# Mutating a minibinder against a DUF1284 protein

The target is a DUF1284 domain-containing protein from an uncultured Tateyamaria species, possibly a single domain of it: MTVRLRAHHLLCVLTYVGKGYNSDFVFNLDGIASRLSDGEDVQIVEGPDDICAPLLERGDGHCLADRVRWRDRIAQGQVASALGCPVATGDTLTLGAVRLANLRSAYTTQRVSGACGGCQWRSLCATVAENGYRDVRLIAKSSTPTKCWET

The starting design is an 84-residue minibinder: SDNFFANMEEDEFEQFISGLAEVFINEMFAKYGPGIGFNTAFNAFLEVLRKDFGFDEGDEKRLRIVRRLFTINFIRLRREALNQ

Predicted starting complex, target first:
Amino acid sequence: MTVRLRAHHLLCVLTYVGKGYNSDFVFNLDGIASRLSDGEDVQIVEGPDDICAPLLERGDGHCLADRVRWRDRIAQGQVASALGCPVATGDTLTLGAVRLANLRSAYTTQRVSGACGGCQWRSLCATVAENGYRDVRLIAKSSTPTKCWET
Amino acid sequence: SDNFFANMEEDEFEQFISGLAEVFINEMFAKYGPGIGFNTAFNAFLEVLRKDFGFDEGDEKRLRIVRRLFTINFIRLRREALNQ
């Protein structure tokens, strides 16, 4: 299975601490954070993604706004630069421990935060980064929870 | 408010404009080549700011910031595109 994320939501998951628009949104994003923590792949999509789903089900279409698409394009460029690989629509990637650490370092040093201007959560996300990501819910699990060495 | 930028601090505004300009310029170069004229590209960028973000072109201070940041990115990215 793959988690479908629009590009600027790669930044949101780095700093997610269980806060969001409402309880349905938080419940859904907790599930997404758990799946990503277990090593599930991300597919980069255009428009509304798995994070948006509860808001769309309630008729909230702000995820469709043209300015949100510009956030995605900014994020695609900055995240690709930070990771050294493409982050285009349709690409698949894994957020393993090394990539998460690299993205969080880039977020802390503002190399990937250009998409976050005007976001209502910007101050919270900045505080999370300043605190060293202490309370984030996306934490890469050990690649060997049962010590698998063959692959 | 229709103006997305109205409540941004100036450093936040500059960071967002610079990021947006970089994306826009790269897309213009991909579509039309790095030979596209500065004024053509800049006027198209202002239209995006007006239409998609409600930018107030009457705000002369911020318009000067937008032009400065777009110019810096345009010169840099054109140089990079021509060196490839």

The target site has a helical part, carrying D66, R67, W70, R71, R73 and I74, and a loop part that includes Q110 and G114 to G118, with the helical residue R122 nearby. Binder residues L20, V23 and F24 of helix 1, and V48 and F53 of helix 2, gather around target W70. Binder F4, M8, E12 and F16 lie against the target's glycine-rich loop, and binder E12 and E27 form salt bridges with target R122 and R73, respectively.

All structures and binding effects here come from computation, not from measurement. Each round mutates the current lead, the best binder so far, which at first is the starting design.

## Round 1: M8R and F16Q

Together, M8R and F16Q are predicted to diminish binding greatly. In the lead, loop residue M8 touches target G117, and F16 rests against target I74 and G117. The variant cannot be placed reliably on the target, perhaps because polar side chains replace nonpolar packing at both positions.

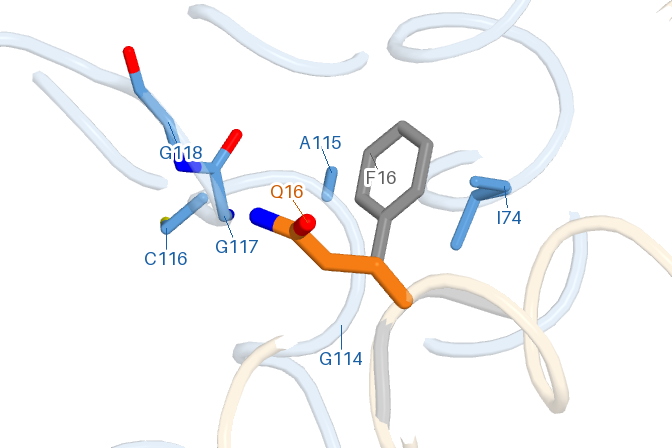
F16Q near target I74 and G114 to G118, overlaid on the lead's pose, with the old side chain gray, the new one orange and target residues blue. These views use one predicted model apiece and draw its polar contacts as dashes; some don't hold up in repeat predictions, and the text doesn't count them.

## Round 2: F16K and E27A

The predicted effect of F16K with E27A is strongly negative. Lysine brings a charge to where the ring met target I74 and G117, and alanine cannot keep the salt bridge to target R73. Either could be costly, but no dependable model of the complex emerges.

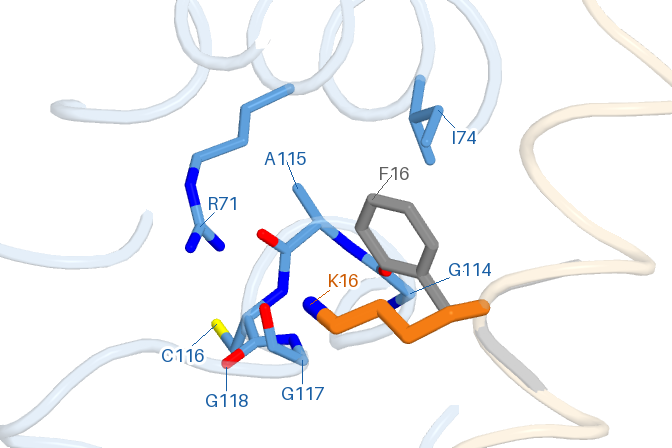
F16K overlaid on the lead's pose, beside target R71, I74 and G117.

## Round 3: F4Q and V48Y

With F4Q and V48Y, predicted affinity falls steeply. Binder F4 lies against target R67 and G118 in the lead, and V48 against target W70. The new contacts are uncertain, though glutamine offers less nonpolar surface and tyrosine may crowd the tryptophan.

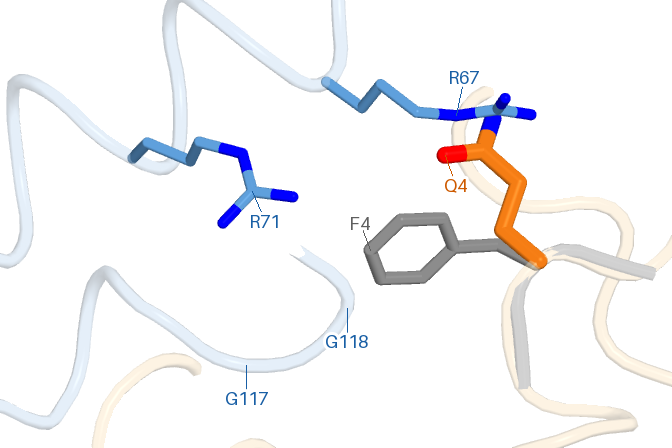
F4Q overlaid on the lead's pose, near target R67 and G118.

## Round 4: M8A and L20A

M8A and L20A are expected to reduce affinity. They shorten side chains that reached target G117 and target W70 and I74, respectively. Lost packing is a reasonable inference, although the variant's position on the target is unresolved.

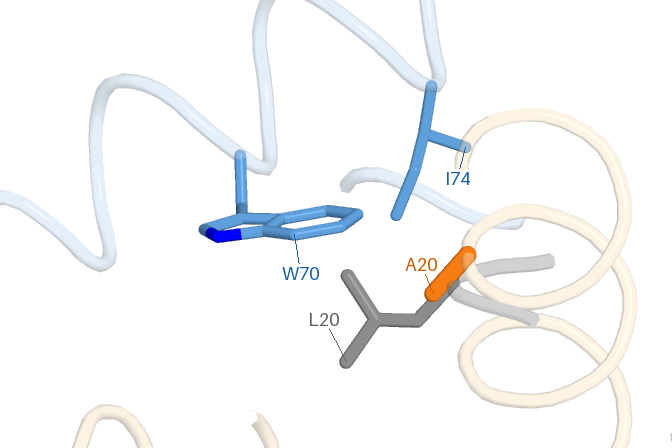
L20A beside target W70 and I74.

## Round 5: F4M, K61E and N73L

The combination of F4M, K61E and N73L is predicted to boost binding. Methionine keeps phenylalanine's contacts with target R67 and G118, while binder positions 61 and 73, in helix 3, have no lasting target contact before or after.

Elsewhere, binder D2 gains a backbone hydrogen bond to target R67, binder Q15 bonds to target S113, and binder D52 settles against target W70. These shifts may contribute, but no single mutation can take the credit. All three pass into the current lead.

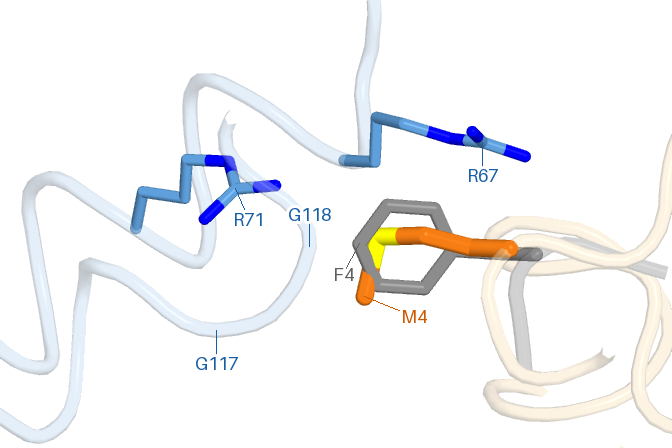
F4M with target R67, R71, G117 and G118.

## Round 6: F16Y and L20A

F16Y plus L20A is predicted to be severely damaging. Tyrosine still meets target I74 and G117, whereas A20 keeps target W70 but loses I74. Binder F24 and D52 also stop packing against target W70, although Q15 gains a hydrogen bond to target Q110. The cluster around the tryptophan seems to loosen, through the smaller side chain, the added hydroxyl or both.

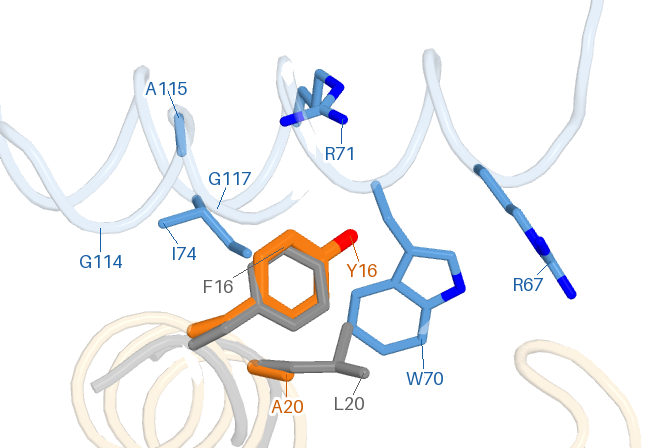
F16Y and L20A near target W70, I74 and G117.

## Round 7: Q15R and F16L

After Q15R and F16L, predicted affinity falls. Position 15, in helix 1, trades its hydrogen bond to target S113 for bonding and packing with target Q110. L16 reaches target G117 but no longer I74, and binder D2 loses its bond to target R67. The arginine's new contacts apparently do not make up the difference.

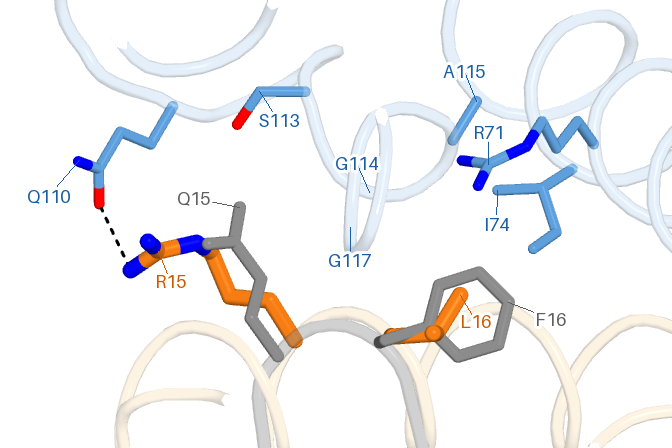
Q15R and F16L with target I74, Q110, S113 and G117.

## Round 8: E27Y and D52K

E27Y and D52K are expected to reduce affinity sharply. Binder D52 sits near the like-charged target D66, so lysine might look attractive. Yet the aspartate also hydrogen-bonds to target W70, and E27Y removes the salt bridge to target R73. With no trustworthy bound structure, the two effects cannot be separated.

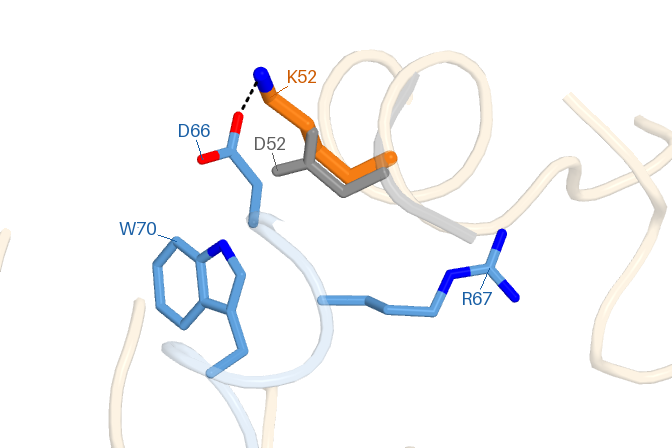
D52K beside target D66, R67 and W70.

## Round 9: E12D, F16S and F53I

For E12D, F16S and F53I, the predicted effect is negative and large. Aspartate keeps the charge but has less reach toward target R122. The other mutations remove rings that covered target I74 and G117, and target R67 and W70. How this variant would sit on the target is unclear.

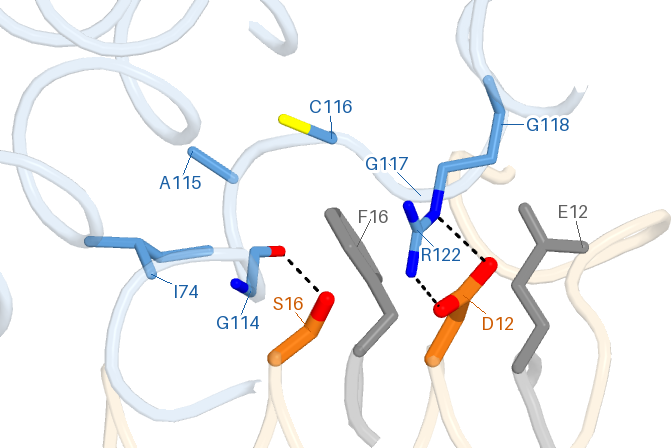
E12D and F16S near target I74, G117, G118 and R122.

## Round 10: M8Y, L20A and V23L

M8Y, L20A and V23L are predicted to diminish binding substantially. In the lead, M8 touches target G117, L20 and V23 share target W70 and I74, and V23 also meets target R73. The variant finds no convincing placement, which suggests that extra bulk at one position need not replace bulk lost at another.

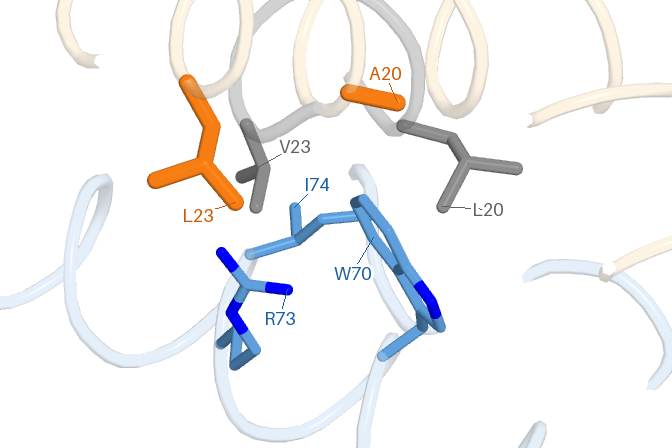
V23L and L20A facing target W70, R73 and I74.

## Round 11: M4T, V48H and F53Y

With M4T, V48H and F53Y, predicted affinity falls a long way. Each mutation adds polarity to a packing contact: position 4 with target R67 and G118, position 48 with target W70, and position 53 with target R67 and W70. Burying unpaired polar groups may be the problem, but the modelled complex is too uncertain to tell.

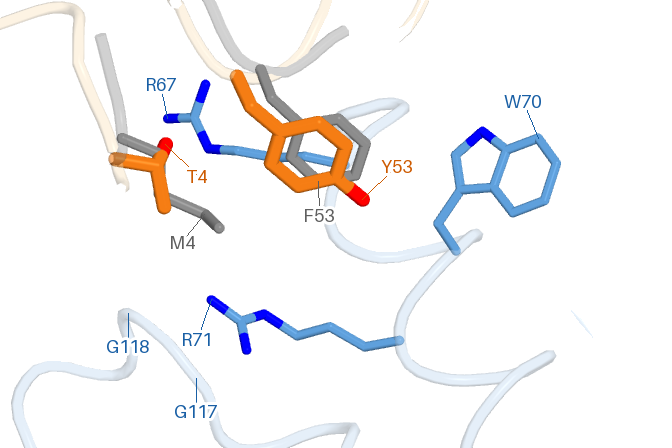
M4T and F53Y around target R67, W70 and G118.

## Round 12: F16T and G19V

Pairing F16T with G19V is predicted to be damaging. Binder G19, in helix 1, only grazes target I74, whereas valine packs against both I74 and G114. Threonine, however, loses target I74 and hardly reaches G117. Binder E12 also loses its packing with target G117, and Q15 its bond to target S113. The missing ring could be masking a benefit at position 19.

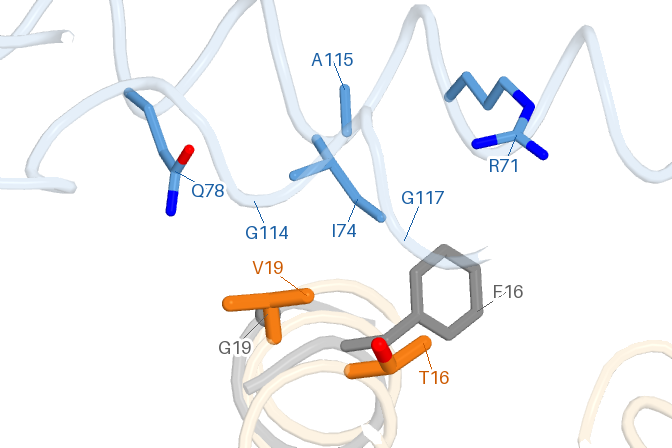
F16T and G19V with target I74, G114 and G117.

## Round 13: M4Q and Q15N

M4Q and Q15N have a negative predicted effect. Q4 packs against target R67 and adds a hydrogen bond to it, but leaves target G118, which binder M8 now touches. The shorter N15 loses target S113, and the backbone hydrogen bonds linking binder D2 and D52 to target R67 disappear. The new bond seems a poor exchange for these.

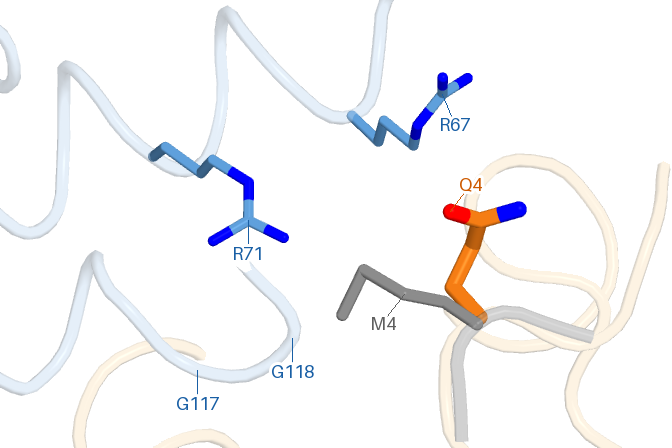
M4Q near target R67 and G118.

## Round 14: E12N and F53L

E12N with F53L is expected to reduce affinity greatly. Asparagine preserves the packing and the hydrogen bond to the backbone of target G118, but being neutral it forms no salt bridge with target R122. L53 keeps target R67 and loses W70. Binder V23 and F24 also part from that tryptophan, and D52 loses its backbone bond to target R67. Both charge pairing and tryptophan coverage plausibly matter.

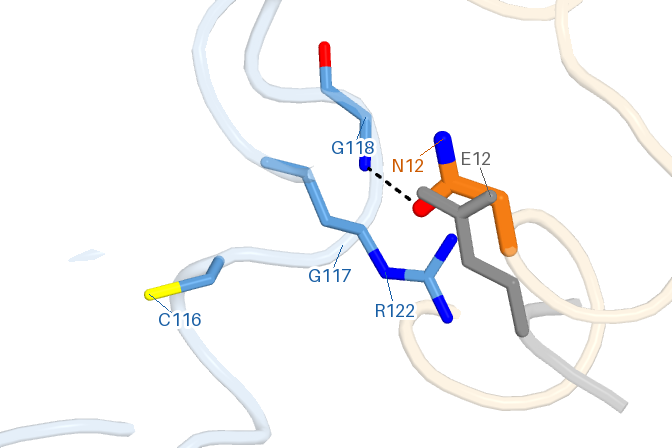
E12N beside target G117, G118 and R122.

## Round 15: M4F and G19A

With M4F and G19A, predicted affinity rises. The restored phenylalanine meets target R67 and G118 as methionine did, and alanine's methyl group packs against target I74 and G114. The gain comes despite lost hydrogen bonds from binder D2 and Q15 to target R67 and S113.

Alanine may fill a small gap, and it generally favors a helix more than glycine does, though its effect is not isolated here. This variant becomes the current lead.

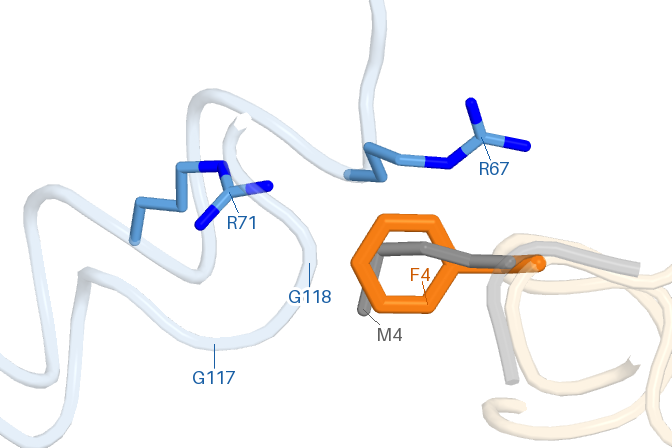
M4F with target R67, R71, G117 and G118.

## Round 16: N7D, A19G and V23A

N7D, A19G and V23A are predicted to be highly damaging. Binder loop position 7 has no stable target contact in either form. G19 gives up target G114 and only brushes I74 and Q78, while A23 keeps target R73 and I74 but loses W70. Thinner packing along helix 1 is the likely cause.

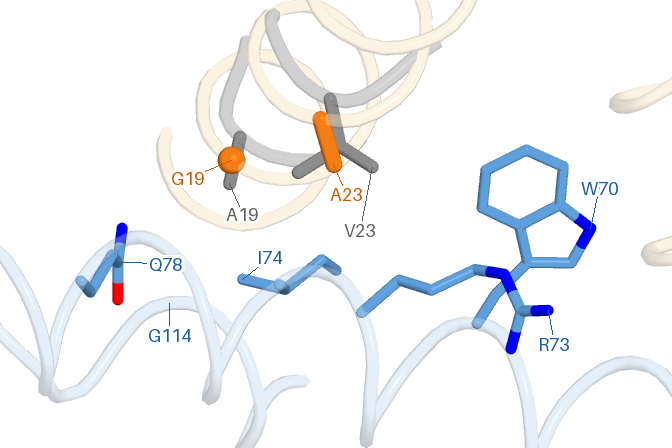
V23A and A19G opposite target W70, R73, I74 and G114.

## Round 17: N3D and L20I

N3D together with L20I is predicted to be advantageous. Binder loop position 3 makes no persistent contact as either residue. I20 stays against target W70 but lacks leucine's contact with target I74, which binder F16 also loses. The contacts do not explain the improvement. Both mutations are carried into the current lead.

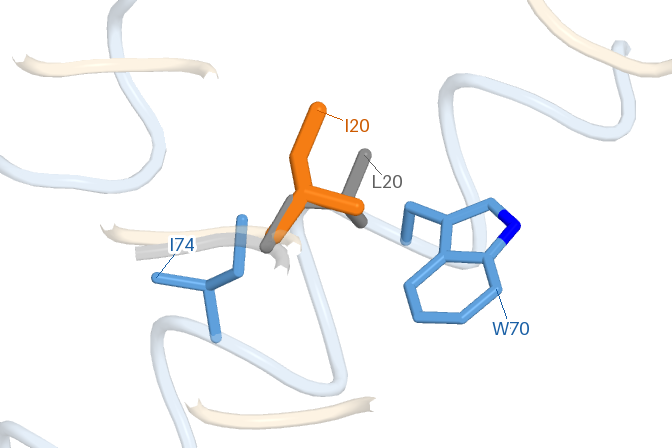
L20I beside target W70 and I74.

## Round 18: A19K and F24M

A19K and F24M are predicted to diminish binding sharply. K19 still meets target I74 and G114, and M24 still meets target W70, so the contact partners offer no explanation. Lysine may fit poorly in a small nonpolar space, or methionine may be a weak substitute for an aromatic ring.

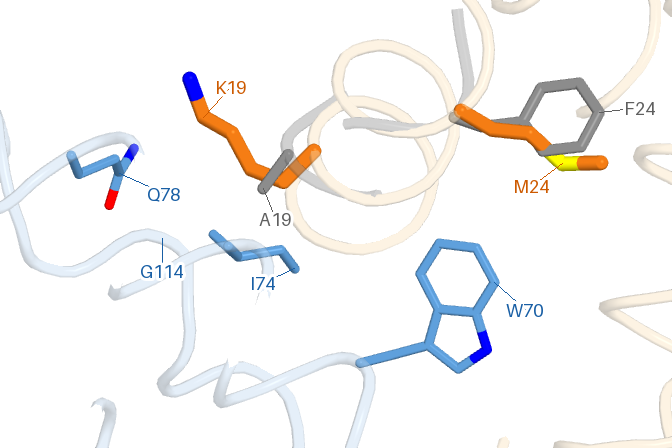
A19K and F24M near target W70, I74 and G114.

## Round 19: F4T and E27S

The predicted effect of F4T and E27S is negative. Threonine scarcely reaches target R67 and loses G118, while serine gives up the salt bridge to target R73 without finding another partner. Either loss could account for the decline, and the lead is unchanged.

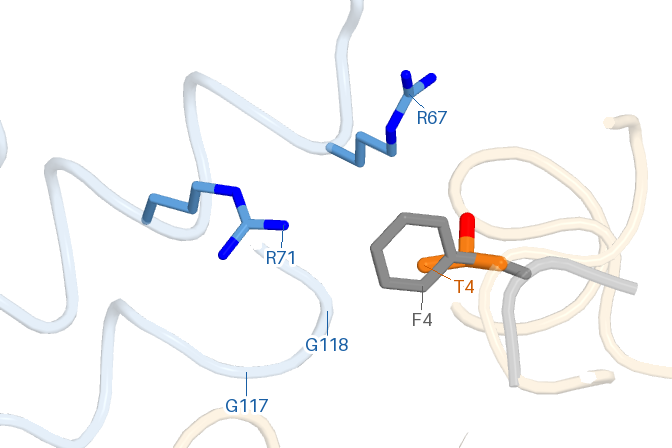
F4T near target R67 and G118.

## The final design

The best design is the one from round 17: SDDFFANMEEDEFEQFISAIAEVFINEMFAKYGPGIGFNTAFNAFLEVLRKDFGFDEGDEERLRIVRRLFTILFIRLRREALNQ

It differs from the start by N3D, G19A, L20I, K61E and N73L. Its predicted binding is far better than the starting design's, and its interface is modelled with confidence.

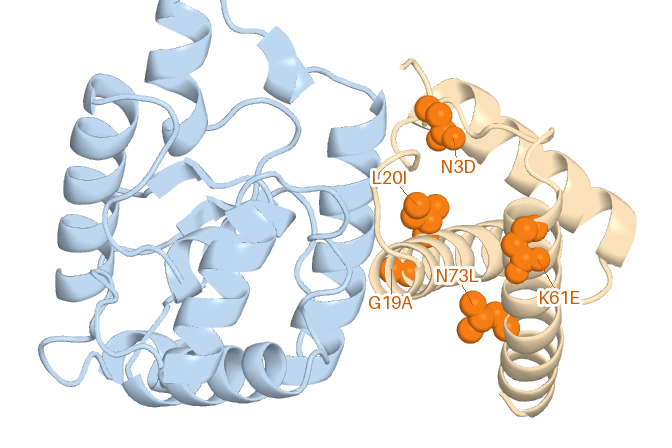
The whole final complex, with the target pale blue, the binder pale orange and side chains that differ from the start as orange spheres.

## What this target wants from a binder

The predictions favor a close nonpolar fit around target W70, supplied by binder I20, V23, F24, V48 and F53, with a hydrogen bond from binder D52. Against the target's glycine-rich loop they favor phenylalanine at binder position 16 and a large nonpolar residue, phenylalanine or methionine, at position 4. Alanine at binder position 19 suits the space by target I74 and G114. Glutamates at binder positions 12 and 27 complete the interface by pairing with target R122 and R73.

The predictions disfavor variants that cut binder positions 20 or 23 down to alanine, replace F16 or F53, put polar or charged groups into the packing positions, or give up the salt bridges. Because the mutations come in combinations, these preferences are inferences from recurring patterns. Overall, they favor keeping the nonpolar core and its charge pairs intact and refining the fit with small changes in side-chain shape.